Target, a carboxypeptidase regulatory-like domain-containing protein from Alphaproteobacteria: MMPSRARSTAAIGLLLLSAATPALAQNNPIPNIDILLQKPPGGSALVVGETGRDGWFRDPIPVEAGEYQVAAACPPRRQCPAFRMAEVLVNGRVIGPDARGRFVFLVGSGIGQVRLEARVLSQPVSIPR

Starting design, an 80-residue minibinder: MKIDLNGFLPSKAKNIETGEEVTVFINQPGEDEFVIYVEIKDEETGEPIGYKVVFADKVENNIVTFTFDGKKYEVDLLQQ

Folding the sequences together gives this model.
């Protein structure tokens, strides 16, 4: 009993050593959400990967100069809980959403890749019946 | 009938020139942002073999427009 509780990935040391169960938290990491990258214009997007168990996608991504948009989407045929893109970092710099809620970043010339980090968390909203 | 905007249930999109239908799964990650997974079928068997992903070109009057394979498609968010 105690050993299994102690091995819980609830990150006991990081989460205030709270006895509260993860079910009481509103912002749970959501795994297996697609992370998309699009270089406007054109409409086409690339699935660069999916979030892991901790809700993060982290990987170097090849890029050219230009403006890019990052989004998260539920893969086809999967029931996803309500979720939101909680954090986006490009080369360690936080990218906040713009006025329309989009995560956009600019790549200068001579940059061949960026490290993209994106985190998806559950969203505490009422679910339609 | 409203379209599923969480990607779980398929919807039909229609080519605006020919009326040809394709199966899609639609996500709405933002208020004016739509992501469309277009189902790709094997030409010989007709079986689904994968998806291509596009962002919508525009959304007006509950009509989402997107471009796939050089063709323009529409989805009416108020119909299936």
């Amino acid at each position: 009993m105690m050993p299994s509780r102690a091995r819980s990935t609830a990150a006991i040391g990081l989460l205030l050593l709270s006895a509260a169960t993860p079910a009481l938290a509103q912002n749970n990491p959501i795994p297996n959400i697609d992370i998309l990258l699009q270089k406007p214009p054109g409409g086409s997007a690339l699935v660069v990967g999916e979030t892991g168990r901790d809700g993060w996608f982290r990987d170097p991504i090849p890029v050219e100069a230009g403006e890019y948009q990052v989004a998260a989407a539920c893969p086809p045929r999967r029931q996803c809980p309500a979720f939101r893109m909680a954090e986006v970092l490009v080369n360690g710099r936080v990218i906040g959403p713009d006025a329309r809620g989009r995560f956009v970043f600019l790549v200068g010339s001579g940059i061949g890749q960026v490290r993209l980090e994106a985190r998806v968390l559950s969203q505490p909203v009422s679910i339609p019946r | 009938m409203k379209i599923d905007l969480n990607g779980f249930l398929p919807s039909k999109a229609k080519n605006i020139e020919t009326g040809e239908e394709v199966t899609v799964f639609i996500n709405q990650p933002g208020e004016d942002e739509f992501v469309i997974y277009v189902e790709i079928k094997d030409e010989e068997t007709g079986e689904p073999i994968g998806y291509k992903v596009v962002f919508a070109d525009k959304v007006e009057n509950n009509i989402v427009t997107f471009t796939f394979d050089g063709k323009k498609y529409e989805v009416d968010l108020l119909q299936q």

The site on the target combined a strand surface (including Asp34, Leu36, Gln38, Gln69 and Ala71 to Ala73) with loops at Gly43 to Ala45, Cys74 to Gln79 and Arg100 to Arg102. The binder met it with its second, third and fourth strands and a loop near its N-terminus. All structures and binding effects here came from computation, not experiment. Each design was made from, and compared with, the best binder so far, called the parent.

Design 1, p.Phe8Met + p.Phe25Leu + p.Tyr51Phe, was predicted to destabilize the complex severely. In the parent, binder loop residue Phe8 lay against target Arg77 to Gln79, while strand residues Phe25 and Tyr51 both met target Pro76, with Phe25 also reaching Arg77. The variant could not be placed reliably, so its contacts were unknown. Altering so much of the aromatic cover for one target loop may have been too disruptive.

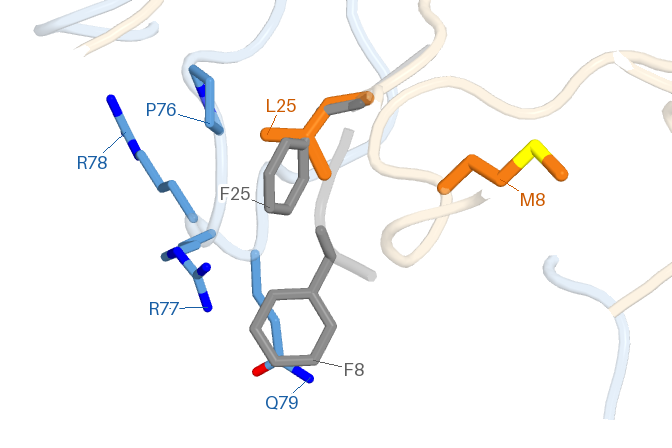
The p.Phe8Met and p.Phe25Leu swaps overlaid on the parent's pose, with old side chains gray, new ones orange, and target Pro76 to Gln79 blue. Here and below, any dashes link polar atoms that lie close in one sampled model; a bond that most other predictions lack is treated as absent in the text.

With p.Glu33Thr + p.Glu39Tyr + p.Val53Ala in design 2, predicted binding was reduced. On the binder's third strand, Thr33 kept the hydrogen bond to target Gln69 but lost Arg102, and Tyr39 offered nothing steady in place of the salt bridge to target Arg77. On the fourth, Ala53 kept its backbone bond to target Ala45 but gave up valine's nonpolar contact with that residue and Leu36. Binder Phe55 also lost its backbone bond to target Gly43. Any of these losses could have contributed.

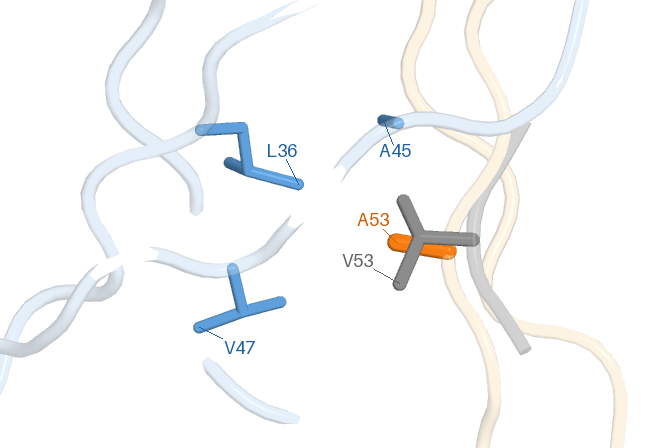
The p.Val53Ala swap beside target Leu36, Ala45 and Val47.

Design 3 carried p.Glu39Lys alone, and the modelled interface deteriorated. Glutamate had paired with target Arg77, whereas lysine put a positive charge beside that arginine. Turning attraction into repulsion was the likely cost.

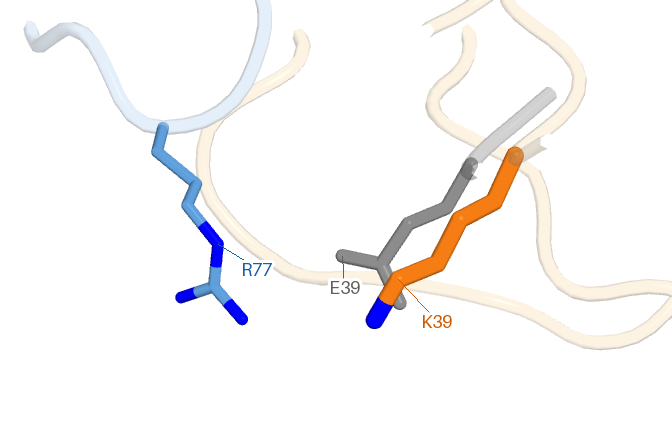
The p.Glu39Lys swap next to target Arg77.

In design 4, p.Phe25Tyr left predicted binding essentially unchanged, and the parent was retained. Tyrosine rested against target Pro76 and Arg77 as phenylalanine had, suggesting room for a hydroxyl. The salt bridge from binder Glu39 to target Arg77 disappeared, so losing that pair may matter less than placing a like charge there.

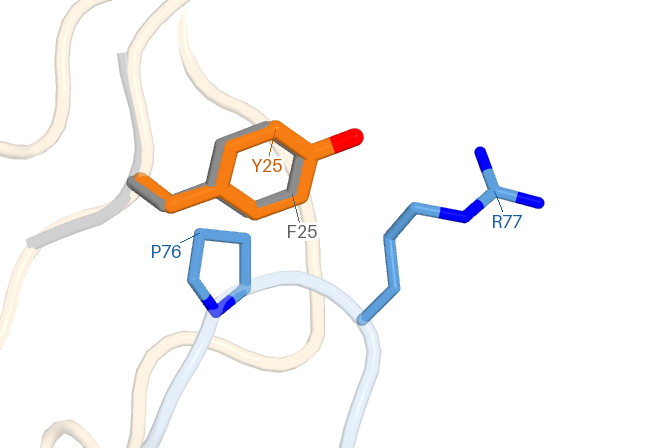
The p.Phe25Tyr swap with target Pro76 and Arg77.

Design 5, p.Asn27Trp, was expected to reduce affinity. Asparagine, on the binder's second strand, had touched target Ala73 and Cys74 and hydrogen-bonded to the Cys74 backbone. Tryptophan kept both neighbours, bonded to the backbone of target Ala72 instead, and reached target Phe83. The wider contact did not pay off, perhaps because the bulky indole fitted less comfortably.

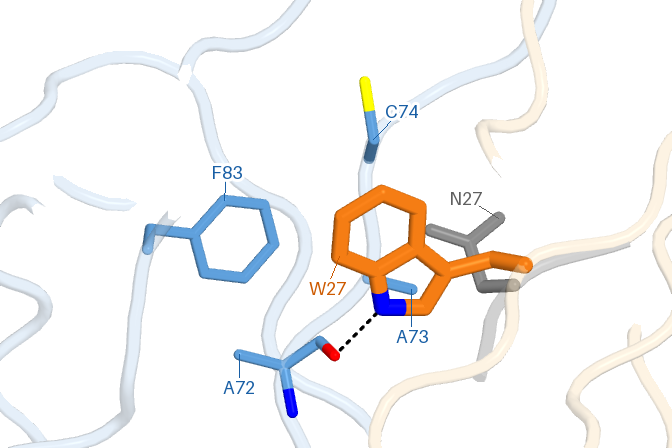
The p.Asn27Trp swap among target Ala72, Ala73, Cys74 and Phe83.

For design 6, p.Phe25Met + p.Glu33Ala + p.Phe55Tyr, predicted binding was sharply reduced. No dependable arrangement of the complex emerged. The parent's Phe55 had nestled among target Leu36, Gln38, Ala45, Gln69 and Ala71, where an added hydroxyl might be hard to accommodate. However, the ring at binder position 25 and the carboxylate at 33 went at the same time, so the cause stayed open.

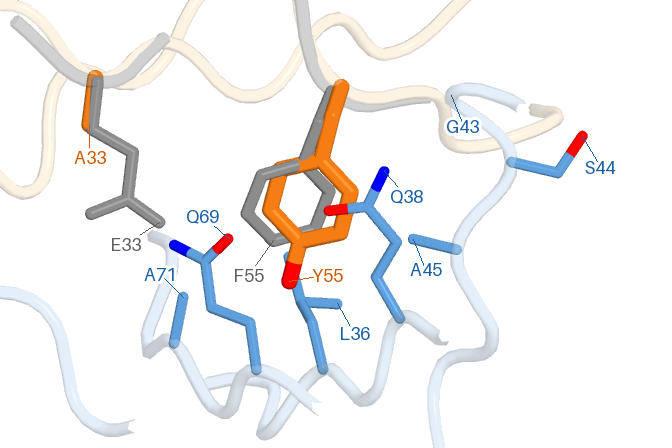
The p.Phe55Tyr and p.Glu33Ala swaps overlaid on the parent's pose, near target Leu36, Gln38, Ala45, Gln69 and Ala71.

Design 7 combined p.Phe25Tyr + p.Tyr51Ala + p.Phe55Leu and was predicted to destabilize the complex. Binder Tyr25 added a hydrogen bond to target Arg77, but Ala51 fell short of target Pro76. Leu55 retained only target Gln38 from phenylalanine's broad set of partners. Since p.Phe25Tyr alone had been neutral, shrinking the two fourth-strand aromatics was the more plausible cause.

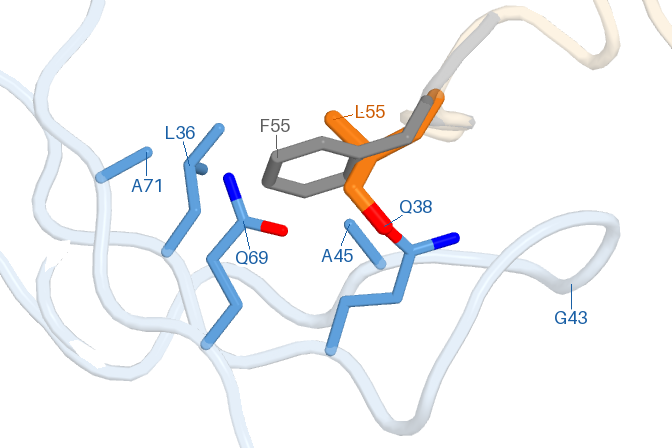
The p.Phe55Leu swap with target Leu36, Gln38, Gly43, Ala45, Gln69 and Ala71.

The single swap p.Glu33Ala, design 8, reduced predicted binding. Glutamate had hydrogen-bonded to target Gln69 and leaned against Arg102, while alanine made no lasting contact. A long, acidic side chain apparently suited this polar, arginine-bearing edge of the site.

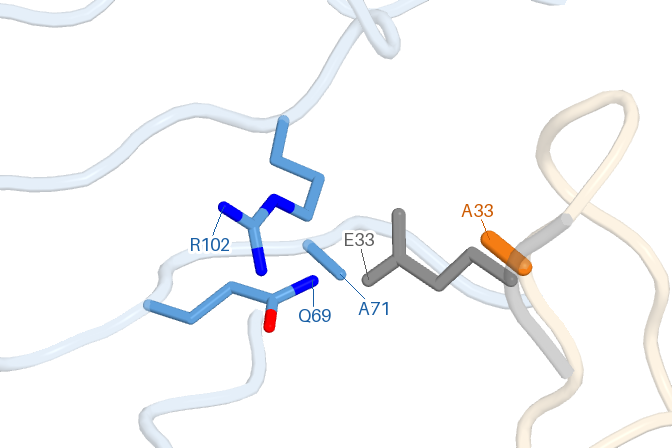
The p.Glu33Ala swap near target Gln69, Ala71 and Arg102.

With design 9, p.Phe8Gln + p.Phe25Tyr + p.Tyr51Lys, the modelled interface deteriorated badly. Binder Gln8 touched only target Gln79, leaving Arg77 and Arg78, and Tyr25 preserved the old contacts. Lys51 stayed against target Pro76 and formed a salt bridge with Asp34. That new charge pair evidently did not compensate, and the loss of ring surface at binder position 8, 51 or both may have dominated.

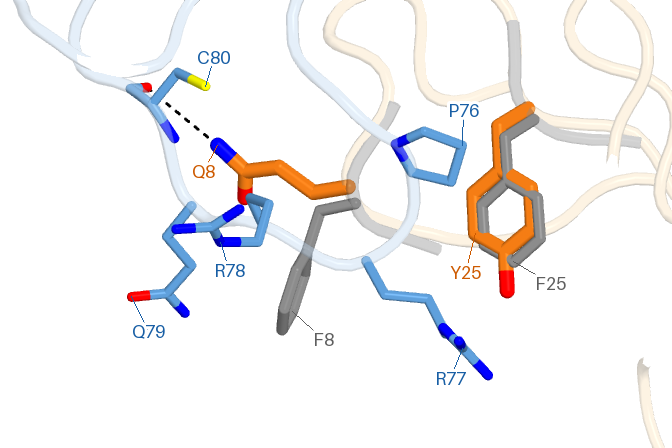
The p.Phe8Gln and p.Phe25Tyr swaps along target Pro76 to Cys80.

Design 10, p.Asn27Phe + p.Val35Ile + p.Tyr51Thr, made little difference to predicted binding and was not adopted. Binder Phe27 lost the hydrogen bond to target Cys74 but reached Phe83. On the third strand, Ile35 added target Ala73 to valine's contact with Leu36, while Thr51, on the fourth, only grazed target Pro76. Nonpolar gains may have balanced the losses.

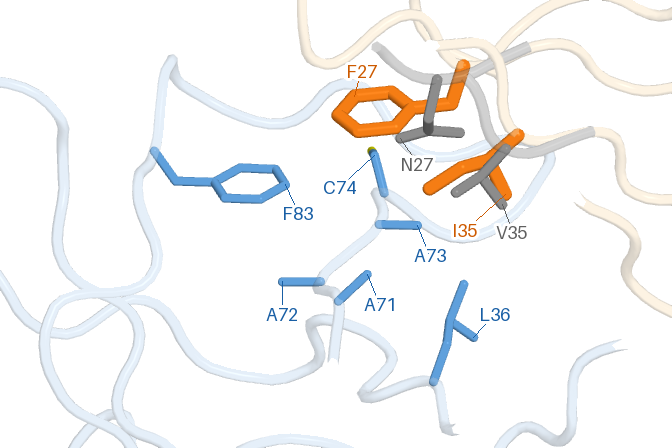
The p.Asn27Phe and p.Val35Ile swaps with target Leu36, Ala71 to Cys74, and Phe83.

In design 11, p.Asn27Glu + p.Tyr37Pro + p.Tyr51Trp was expected to reduce affinity greatly. The binder's position became too uncertain to assign contacts. Its Tyr37 had hydrogen-bonded to target Asp34 and lain against Ala73 and Pro76. Proline would remove that ring and, lacking a backbone NH, could disturb the third strand, although the other swaps may have shared the blame.

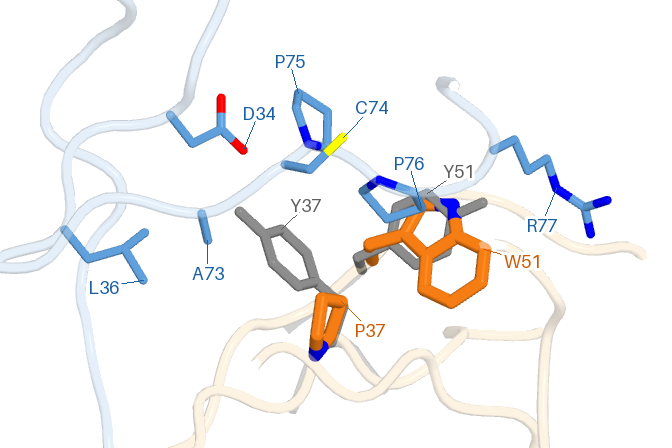
The p.Tyr51Trp and p.Tyr37Pro swaps overlaid on the parent's pose, with target Asp34, Leu36 and Ala73 to Arg77.

Design 12 carried p.Gly7Val, which was predicted to stabilize the complex. Glycine, in the binder's loop, had made a backbone hydrogen bond with target Arg77. Valine instead settled against target Cys74, and elsewhere binder Phe55 lost touch with target Leu36. The new nonpolar contact may have outweighed those losses. This design became the parent.

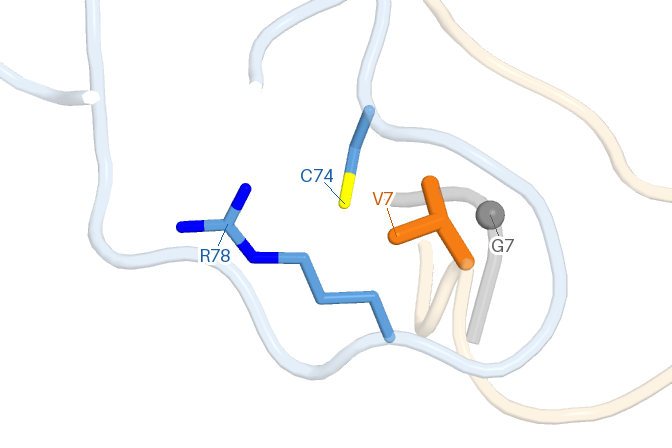
The p.Gly7Val swap beside target Cys74 and Arg78.

For design 13, p.Phe8Val + p.Glu33Trp + p.Glu39Asp, predicted binding was reduced. Binder Val8 traded the ring's contacts for target Cys74 and Pro76, plus backbone bonds to Arg77 and Arg78. Its neighbours rearranged too, with Val7 moving from target Cys74 to Gln79 and binder Asn6 bonding to the backbone of target Cys80. Trp33 touched target Ala71 and Arg102 and bonded to the Arg100 backbone, but lost the Gln69 hydrogen bond and the Arg100 salt bridge that glutamate made in this parent. The shorter Asp39 no longer paired with target Arg77. Extra backbone bonds seemed a poor exchange for these side-chain interactions.

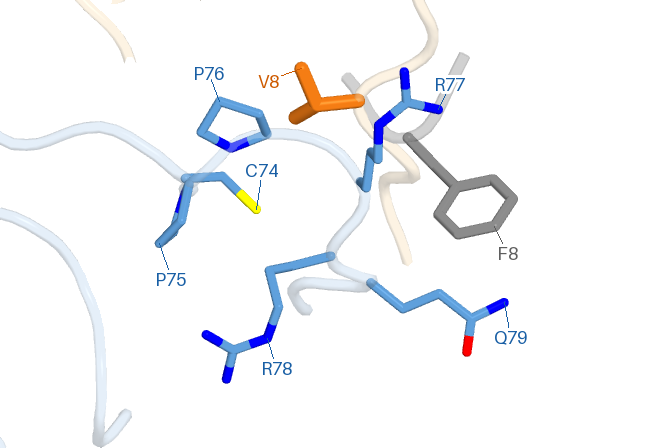
The p.Phe8Val swap along target Cys74 to Gln79.

Design 14, p.Phe8Asn + p.Glu33Arg + p.Val53Ala, was predicted to destabilize the complex strongly. The binder's loop rearranged much as in design 13, with Asn8 also hydrogen-bonding to the backbone of target Cys74. Arg33 kept a bond to target Gln69 but forfeited the salt bridge, bringing positive charge toward target Arg100 and Arg102. Ala53 again shed the side-chain contacts with target Leu36 and Ala45. Charge mismatch and lost nonpolar surface were both plausible causes.

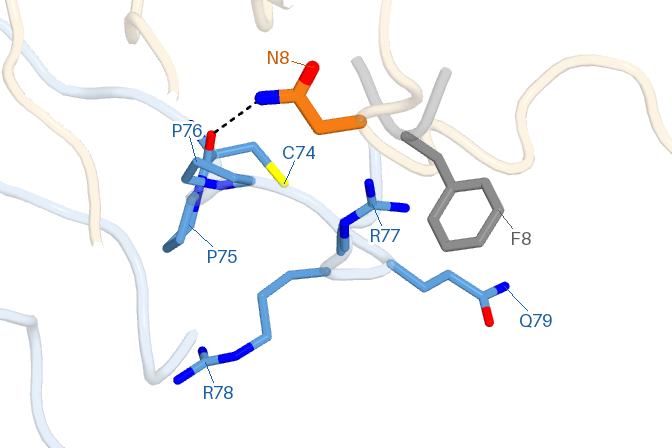
The p.Phe8Asn swap along target Cys74 to Gln79.

With p.Pro29Leu + p.Glu33Arg + p.Tyr37Gln in design 15, the modelled interface deteriorated severely. Binder Pro29 had sat against target Ala71, whereas leucine only skimmed Ala71 and Ala72. Arg33 again lacked the salt bridge. Gln37 stayed on target Pro76 and bonded to the Cys74 backbone, but lost target Asp34 and Ala73. The whole binder shifted, taking its Val7 off target Cys74 and its Phe8 off target Arg77 and Gln79, so the effects spread well beyond the swapped positions.

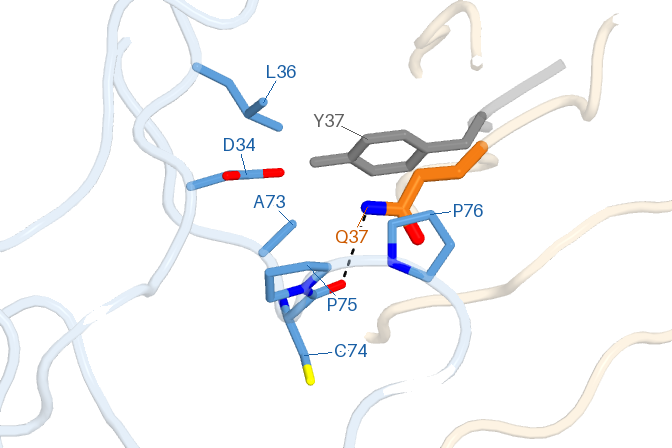
The p.Tyr37Gln swap with target Asp34, Leu36 and Ala73 to Pro76.

Design 16 combined p.Val7Gly + p.Pro29Ile + p.Gly30Leu and was expected to enhance affinity. Restoring binder Gly7 exchanged the contact with target Cys74 for the original backbone bond to Arg77. On the second strand, Ile29 only brushed target Gln69, Ala71 and Ala72, but Leu30 reached target Gly101, where the binder's glycine had had no steady partner. Covering that exposed stretch of target backbone was a reasonable explanation, though no design separated these swaps. All three were carried forward in the new parent.

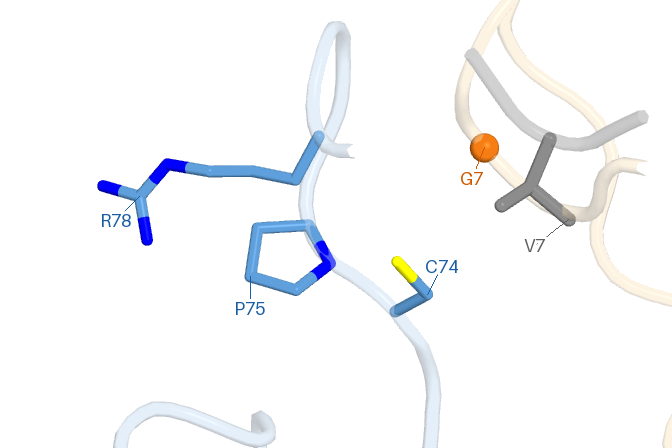
The p.Val7Gly swap near target Cys74, Pro75 and Arg78.

In design 17, p.Lys2Arg left predicted binding about the same, so the parent stayed. Neither side chain engaged the target consistently from this N-terminal loop position, and the charge was conserved.

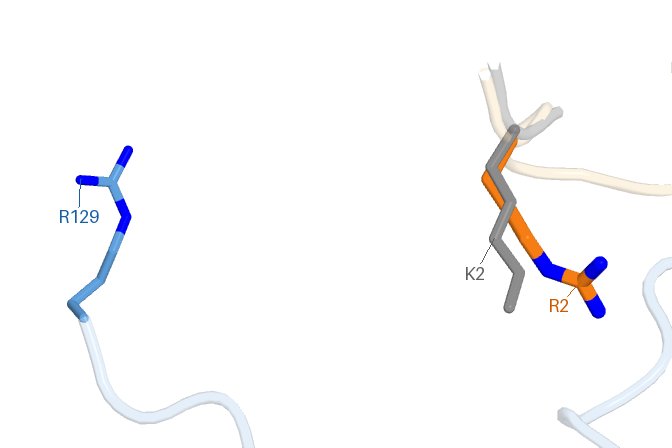
The p.Lys2Arg swap shown with target Arg129.

Design 18, p.Ile29Arg, had no appreciable effect on expected affinity and was not kept. Arginine replaced isoleucine's glancing contacts with firmer ones to target Ala72 and Phe83. Binder Val35 also gained target Ala73, and binder Phe55 regained target Leu36. The contacts did not explain why no benefit followed.

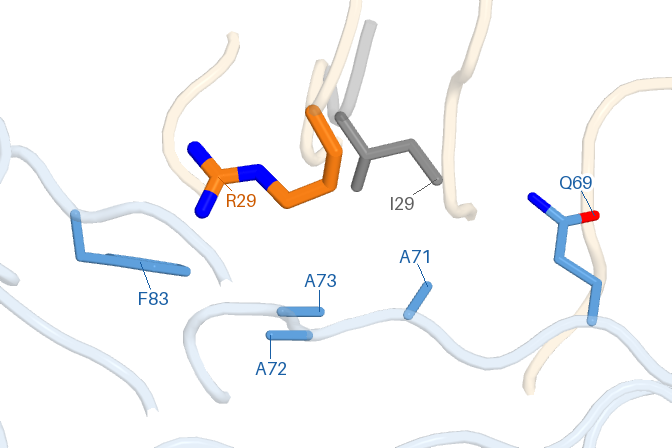
The p.Ile29Arg swap among target Gln69, Ala71 to Ala73, and Phe83.

With p.Phe8Met in design 19, predicted binding was practically unchanged, and the parent stood. Methionine held on to target Arg78 and Gln79 while losing Arg77, so a long nonpolar chain seemed an adequate substitute for the ring. This swap alone was therefore unlikely to explain the large drop in design 1.

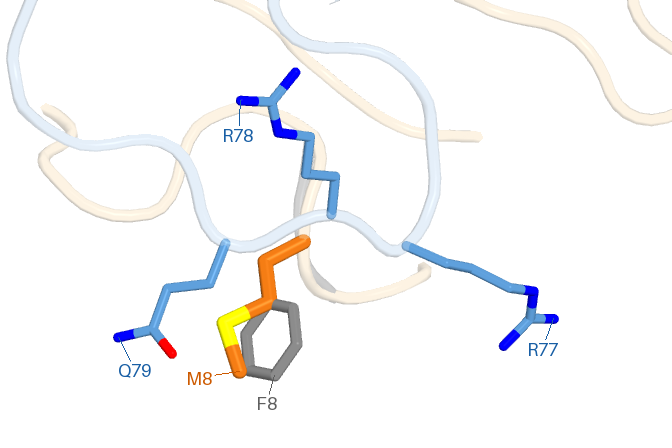
The p.Phe8Met swap beside target Arg77, Arg78 and Gln79.

The best overall was design 16, with predicted binding greatly improved over the start and a confidently modelled interface. Because position 7 had returned to glycine, its net change was just p.Pro29Ile + p.Gly30Leu. Its interface also included binder Leu5 against target Gln79 and a salt bridge from binder Asp32 to target Arg100.

Final sequence: MKIDLNGFLPSKAKNIETGEEVTVFINQILEDEFVIYVEIKDEETGEPIGYKVVFADKVENNIVTFTFDGKKYEVDLLQQ

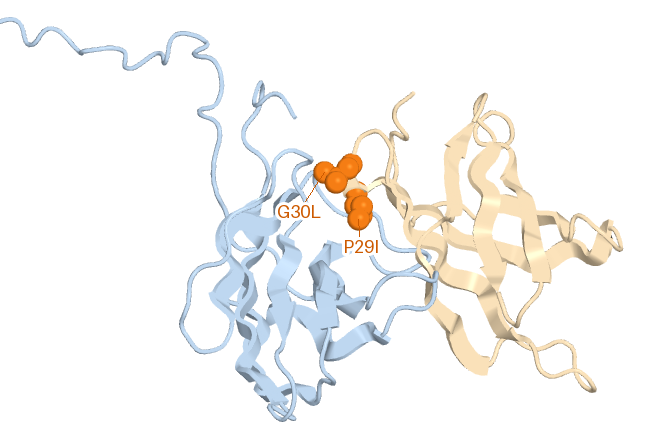
The whole final complex, with the target pale blue, the binder pale orange, and the side chains changed from the start, Ile29 and Leu30, as orange spheres.

For this target, the predictions favored large nonpolar side chains around its Pro76 to Gln79 loop: phenylalanine or methionine at binder position 8, phenylalanine or tyrosine at 25, and tyrosine at 51, although threonine there was tolerated in one combination. Over the target's strands, they favored keeping binder Tyr37, Val53 and Phe55, on evidence from combined swaps only. Toward its Arg100 to Arg102 loop, they favored glutamate at binder position 33 and the Ile29 and Leu30 pair, with arginine also acceptable at 29. Asparagine suited binder position 27 and glutamate suited 39, while valine at 7 helped on its own but was absent from the best design.

The predictions argued most directly against lysine at binder position 39, alanine at 33 and tryptophan at 27. Combinations that put small or polar residues at 8, placed arginine at 33, shortened Val53, or replaced Tyr37 or Phe55 were also disfavored, even when they brought new hydrogen bonds or a new salt bridge.